Side-chain substitutions in a minibinder against MraZ

A largely helical patch on the transcriptional regulator MraZ, from Sphingomonadales, posed a problem of mixed chemistry. Aromatic and aliphatic side chains lay beside amides and charges of both signs, so a partner had to cover greasy surface without stranding polar groups away from water. Every statement about binding here rests on calculation, with structures and outcomes alike computed rather than measured.

The target sequence was: MKRDLFKGFAINAVDAKGRLSIPAGYRSTIETRSAVKEVTLSLRFEPNHIRAYDAYYNDFIYQQIERRFTPEQEAERAAALQREFGFVEPLPYDANGRIVLPAATREAAGIDRLACFLAFADYFEIWDPKALLASDRADPATVFHVRNLLKERGEAI

The starting minibinder, 63 residues with three helices, was: MPLTRAEFREAFLEFLRELEEADEAGGPSPSPLASEARTMSAEQKEAWFDELWRQYQRRRAAQ

In silico complex, binder last:
Amino acid sequence: MKRDLFKGFAINAVDAKGRLSIPAGYRSTIETRSAVKEVTLSLRFEPNHIRAYDAYYNDFIYQQIERRFTPEQEAERAAALQREFGFVEPLPYDANGRIVLPAATREAAGIDRLACFLAFADYFEIWDPKALLASDRADPATVFHVRNLLKERGEAI
Amino acid sequence: MPLTRAEFREAFLEFLRELEEADEAGGPSPSPLASEARTMSAEQKEAWFDELWRQYQRRRAAQ
Repeated sequence: MKRDLFKGFAINAVDAKGRLSIPAGYRSTIETRSAVKEVTLSLRFEPNHIRAYDAYYNDFIYQQIERRFTPEQEAERAAALQREFGFVEPLPYDANGRIVLPAATREAAGIDRLACFLAFADYFEIWDPKALLASDRADPATVFHVRNLLKERGEAI
Repeated sequence: MPLTRAEFREAFLEFLRELEEADEAGGPSPSPLASEARTMSAEQKEAWFDELWRQYQRRRAAQ
């Protein structure tokens, strides 16, 4: 069977304890791929955000990186590994589909009261809404919906 | 408070103006989508609005 894909867009609240619901469709994909209720978070920089995926994808991308480089390309290989795995954290979600976003990860990603979920088929991303709008990462439809949500909440854009 | 269709259309028209203004300003890397928004026909813009409105309503109904 072909790999199940992450699809769709969502915005969920983050409570004071850092609890964040993973969208039901995303959880279905995680469990289809890996058979475990665990999301892996990879902190990314410039701009800061979270890349997220299932446990099987984590092993898959490691093997892809290892095959991509010759022995003469050790510096390139090391850089790719550091970027992918330097700030990685597997987190279980509970029966209600929520993770507890660790405080350090939440702070580094700049996530406050809201988290935007962007799907990229093989993985998804979790963004602070304002950081997302300042980037060029989201398509115009997603940008428009995020802007309207922030306006509804009285947030500056 | 959820937006009415009229309020949503107002937000959409403002969004289109902002895209067109960003494209005219000629920033270092103008968005291809901002350029496409400028060249869209009125019919294409209306179709895009209808799709965005349906997406908005679906998301609101889910919560």

Each mutant was made from the best design so far, the baseline, and compared with it. All substitutions were in the binder. Residues numbered above 63 belong to the target, and lower-numbered target residues are identified as such.

The first mutant combined Q55I and Y56H in helix 3. The starting design could not be placed reliably on MraZ, so Gln55 and Tyr56 had no contacts to assign. Predicted binding was far stronger, and the mutant became the baseline. Ile55 lay against target Phe9 and His145, while His56 met Asn148, Leu149 and Glu152 and hydrogen-bonded to the glutamate. A compact, polar ring plausibly suited that mixed patch, though the effects of the two substitutions could not be separated.

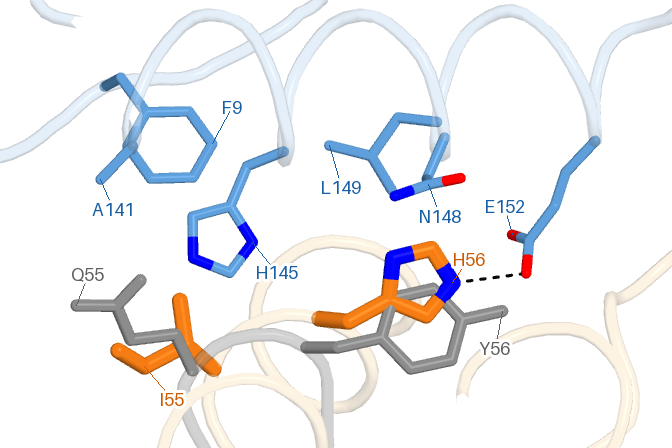
Y56H and Q55I, with old side chains in gray, new ones in orange, and target residues including Phe9, His145, Asn148 and Glu152 in blue. Here and below, any dashes link polar atoms that lie close in one sampled model; a bond that most other predictions lack is treated as absent in the text.

M1N, R60K and Q63I altered both ends of the chain. Met1 had made a main-chain hydrogen bond with Glu152, Arg60 a salt bridge to the same residue, and Gln63 a hydrogen bond to Arg153. The calculation disfavored the set. Asn1 and Lys60 preserved their predecessors' interactions, and binder Glu18 gained a salt bridge with Arg147, but Ile63 rested on target Ile11 with no bond to Arg153. That loss, or lysine's different geometry, may have been the cost.

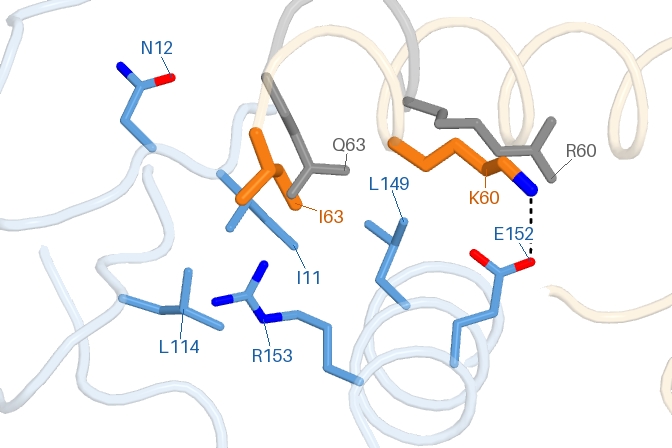
Q63I and R60K, shown with target Ile11, Asn12, Glu152 and Arg153.

Next came M1S, at the terminal residue bonded to the Glu152 backbone, and I55V, which trimmed the side chain lying on target Phe9 and His145. Predicted affinity increased, and both were carried forward. Ser1 made the same backbone bond and Val55 touched the same residues, so the contacts did not explain the gain.

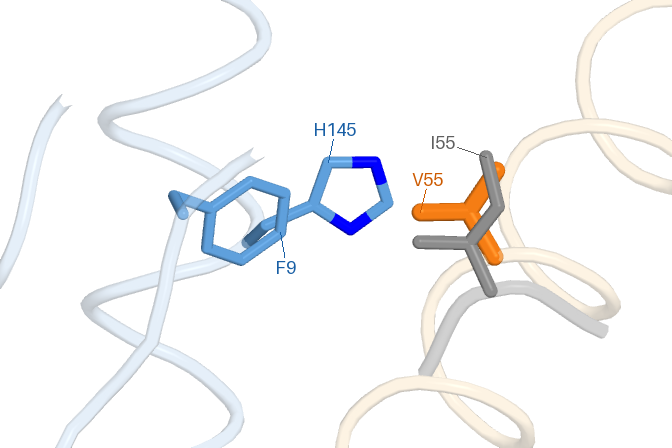
I55V beside target Phe9 and His145.

L3V and A11S were tried together. Leu3, in the N-terminal loop, had leaned on Asn148 and Glu152 and bonded to the latter through its backbone, while Ala11 in helix 1 only grazed Phe144, Asn148 and Lys151. The pair was predicted to weaken binding greatly. No dependable pose remained to inspect. The shorter, beta-branched valine may have unseated the loop, but a contribution from the serine could not be excluded.

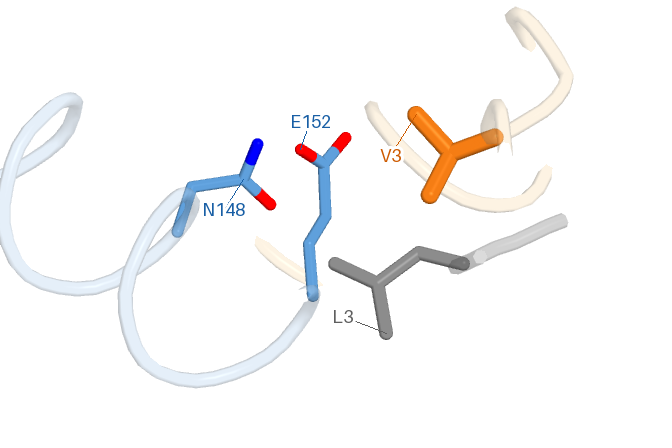
L3V beside target Asn148 and Glu152.

Another mutant carried A11N, V55Q and R59L. Ala11 had made only glancing contact, Val55 sat on target Phe9 and His145, and Arg59 in helix 3 touched target Phe9 and Leu149, with a hydrogen bond to that phenylalanine's backbone. The calculation favored this combination, which became the baseline. Asn11 reached Phe144 and hydrogen-bonded to Asn148, and Gln55, the starting residue again, hydrogen-bonded to His145. Leu59 gave up the backbone bond but covered target Phe9, His145 and Leu149. Perhaps leucine took over the nonpolar packing there, leaving position 55 free for a polar role.

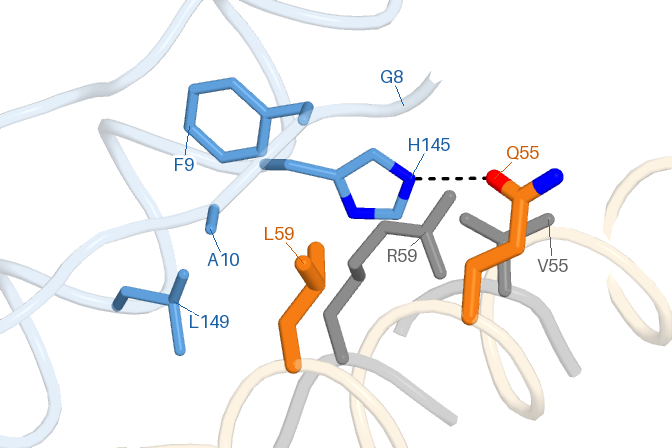
R59L and V55Q, shown with target Phe9, His145 and Leu149.

N11F, L52N and H56L each swapped polar and nonpolar character. Asn11 had bonded to Asn148, Leu52 in helix 3 had rested on Phe144 and His145, and His56 had bonded to Glu152 while touching Asn148 and Leu149. Predicted affinity decreased sharply, and the binder could no longer be placed with confidence. Removing two hydrogen-bonding side chains while putting an amide against an aromatic surface was a likely cause, although no single substitution could be blamed.

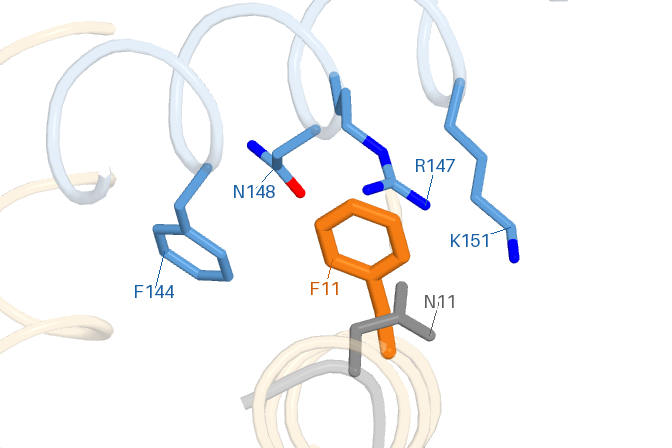
N11F among target Phe144, Arg147, Asn148 and Lys151.

L52F and H56Y enlarged the leucine on Phe144 and His145 and the histidine bonded to Glu152. Predicted binding was weaker. Phe52 added a contact with Ala141, and Tyr56 still hydrogen-bonded to Glu152, yet binder Leu3 lost its hold on Glu152 and binder Glu18 lost its salt bridge with Arg147. The bulkier rings may have shifted the binder enough to disturb contacts elsewhere.

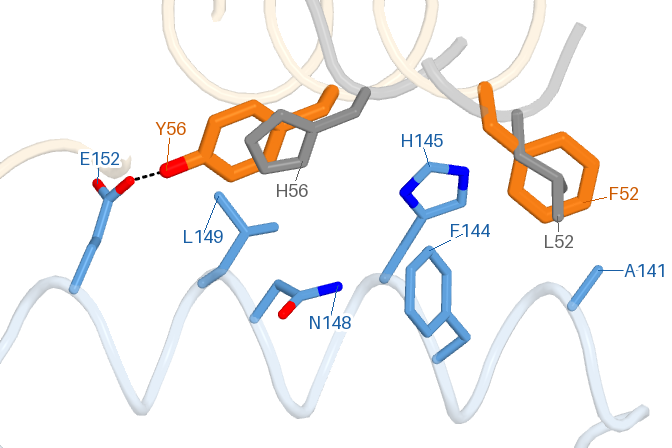
H56Y and L52F, shown with target Ala141, Phe144, His145, Asn148, Leu149 and Glu152.

N11Q lengthened the amide that bonded to Asn148, and A62Q replaced a helix 3 alanine that just brushed target Asn12. Together they were predicted to diminish binding. Gln11 touched Phe144, Asn148 and Lys151, but its hydrogen bond went to Lys151, and Gln62 merely skimmed target residues 9 to 12. The extra methylene may have carried the amide past its better partner.

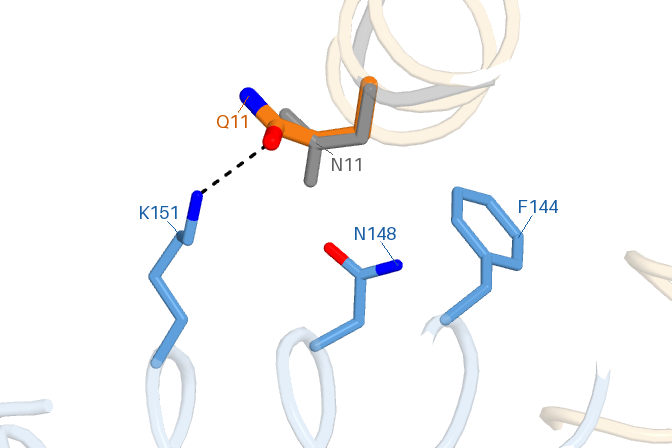
N11Q with target Phe144, Asn148 and Lys151.

E20I in helix 1 and P30D in the following loop changed residues that had no lasting contact with MraZ. Predicted binding was essentially unchanged, and the baseline stood. Neither new side chain engaged the target, which probably explained the tolerance of such different chemistry.

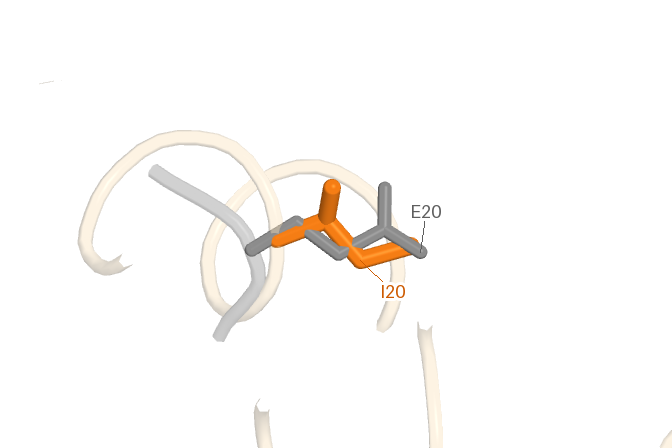
E20I, with no target residue near enough to be drawn.

S1M and N11D replaced the serine bonded to the Glu152 backbone and the asparagine bonded to Asn148. Predicted affinity decreased. Met1 kept the backbone bond, while Asp11 stayed against Phe144 and Asn148 but traded its hydrogen bond for a salt bridge with Lys151. Binder Leu33 also lost touch with Ala141. A carboxylate is costly to strip of water beside an aromatic ring, and the lysine may not have repaid that cost.

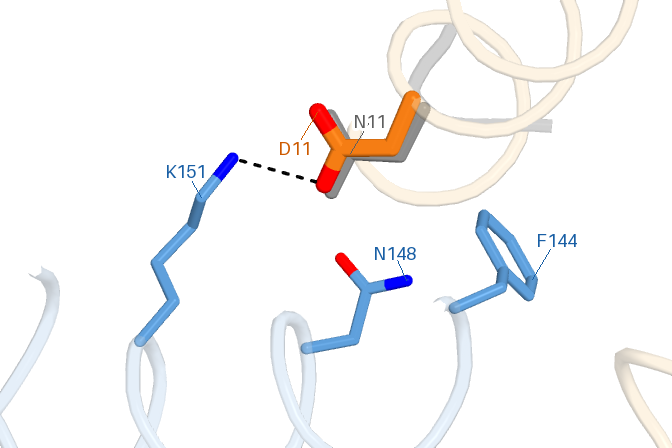
N11D with target Phe144, Asn148 and Lys151.

The mutant S1R, A6E, E20D involved the same terminal serine and two helix 1 residues with no steady target partner. The calculation rated it about level with the baseline, which was retained. Arg1 bonded to Glu152 as serine had, and Glu6 and Asp20 stayed out of the interface. A bond between backbones presumably asked little of the side chain.

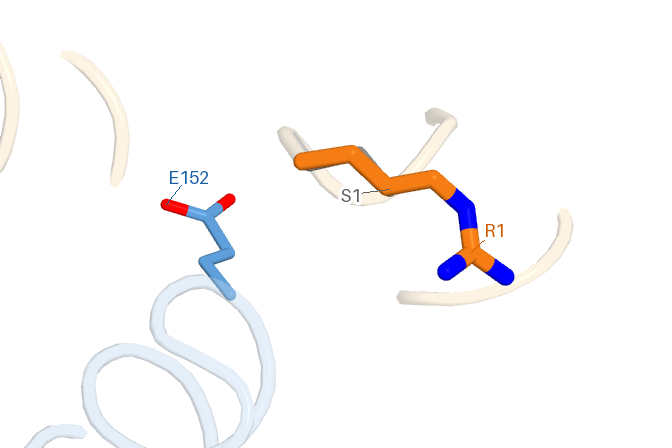
S1R beside target Glu152.

N11E, F15E and L33K introduced three charges. Asn11 had engaged Phe144 and Asn148, Phe15 in helix 1 had covered Pro140 and Phe144, and Leu33 in helix 2 had lain on Pro140 and Ala141. This mutant was disfavored by the calculation. Glu11 paired with Lys151 and Glu15 with Arg147, but Lys33 made no stable contact, binder Leu19 left Pro140, and binder Glu18 lost its own bridge to Arg147. The new ion pairs apparently did not compensate for the nonpolar cover lost around Pro140.

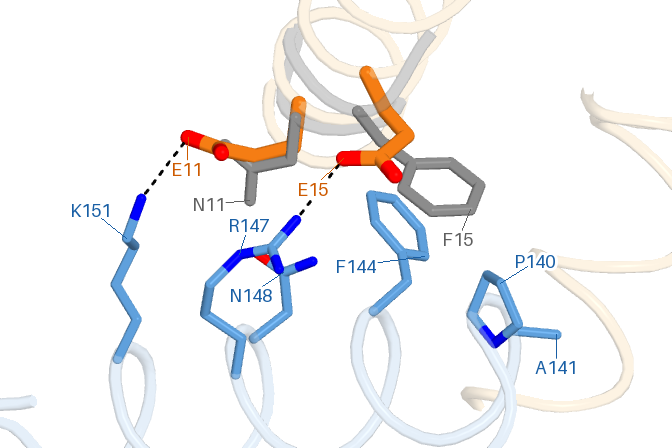
N11E and F15E, shown with target Pro140, Phe144, Arg147 and Lys151.

S1R was then paired with K45R. Ser1 had held Glu152 through its backbone, and Lys45 in helix 3 had no persistent target contact. Predicted affinity hardly moved, and neither substitution was kept. The backbone bond survived and Arg45 found no partner, consistent with an interface left much as it was.

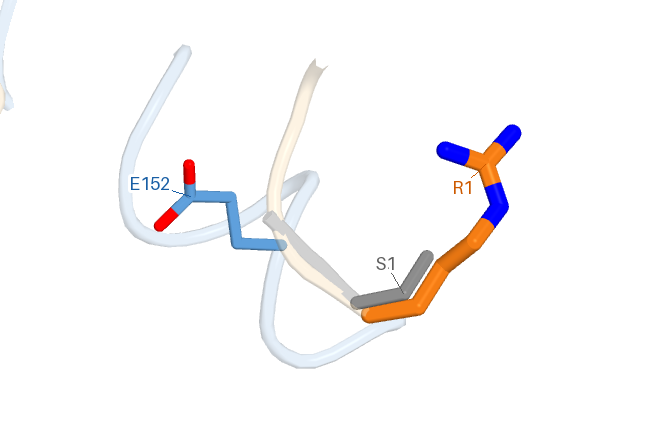
S1R in the mutant also carrying K45R, shown with target Glu152.

F8N and F15L replaced two aromatic residues of helix 1, of which Phe8 had pressed on Phe144 and Asn148, and Phe15 on Pro140 and Phe144. Predicted binding was far weaker. Asn8 still touched Phe144 and hydrogen-bonded to Asn148, but Leu15 reached only Pro140, and binder Asn11 also came away from Phe144. The two rings had probably enclosed that target phenylalanine in a way that smaller side chains could not, even with a new hydrogen bond.

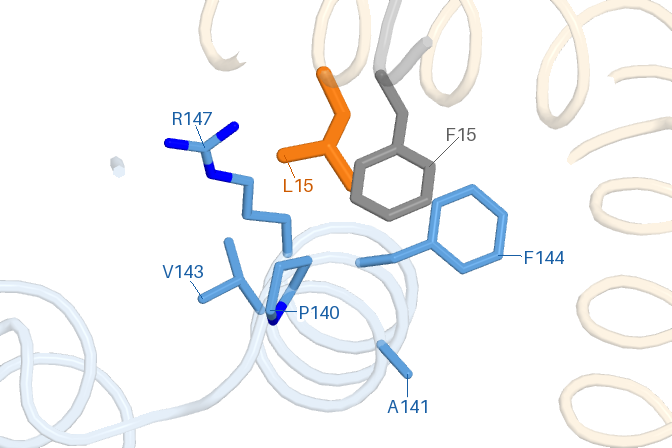
F15L among target Pro140, Ala141, Val143, Phe144 and Arg147.

S1M and S31T altered two loop serines, one bonded to the Glu152 backbone and the other resting on Pro140. The calculation showed no clear preference, so the baseline remained. Met1 kept the bond, while Thr31 lost steady contact and binder Leu33 slipped off Ala141, suggesting that these peripheral contacts mattered little. The tolerance of Met1 here also pointed to aspartate as the likelier liability in the earlier S1M, N11D mutant.

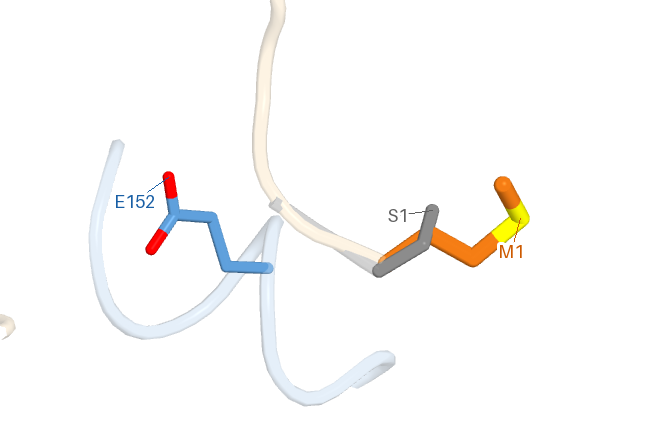
S1M beside target Glu152.

F12H and Q55V changed a helix 1 phenylalanine at the fringe of Phe144 and the glutamine hydrogen-bonded to His145. They were predicted to weaken binding. His12 remained marginal, Val55 touched His145 without a hydrogen bond, and binder Leu19 and Leu33 lost contact with Pro140 and Ala141, respectively. Valine had served in an earlier baseline, so either its value depended on its neighbors or binder Phe12 had been supporting the binder's own fold.

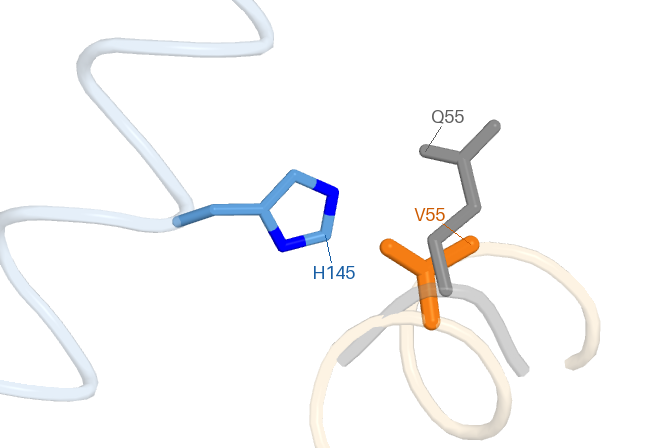
Q55V beside target His145.

The best design overall was the fifth mutant, with predicted binding far stronger than that of the start. It differed by M1S, A11N, Y56H and R59L, position 55 having returned to glutamine.

Its sequence was: SPLTRAEFRENFLEFLRELEEADEAGGPSPSPLASEARTMSAEQKEAWFDELWRQHQRLRAAQ

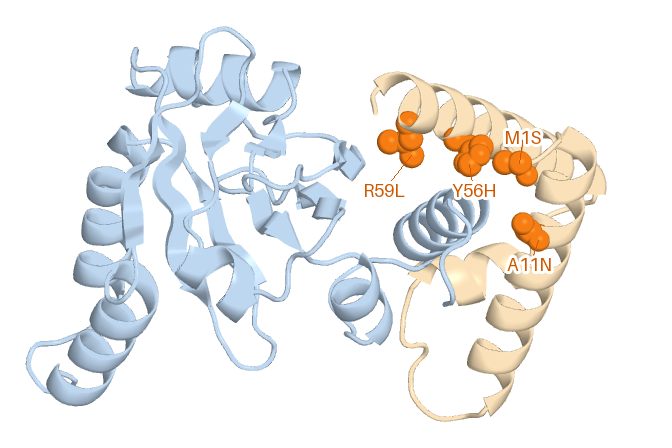
The whole final complex, with the target in pale blue, the binder in pale orange, and side chains that differ from the start as orange spheres.

The predictions favored a binder that covered the target's nonpolar surface closely, though substitutions always came in groups and each positional preference remained an inference. That cover came from aromatic rings at binder positions 8 and 15 around Phe144, leucines at 19 and 33 on Pro140, leucine at 52 on Phe144 and His145, and leucine at 59 across target Phe9, His145 and Leu149. Beside it, the calculation preferred polar side chains of matching reach, with binder Asn11 bonding to Asn148, Gln55 to His145 and His56 to Glu152. Binder Leu3 and Arg60 also held Glu152, and Glu18 paired with Arg147.

Binder positions 6, 20, 30, 31 and 45 tolerated the changes tried, and position 1 accepted serine, methionine or arginine. The predictions argued against combinations that shrank the helix 1 aromatics or Leu3, enlarged positions 52 and 56 or reversed their polarity, or exchanged nonpolar cover and the short amide at position 11 for extra salt bridges.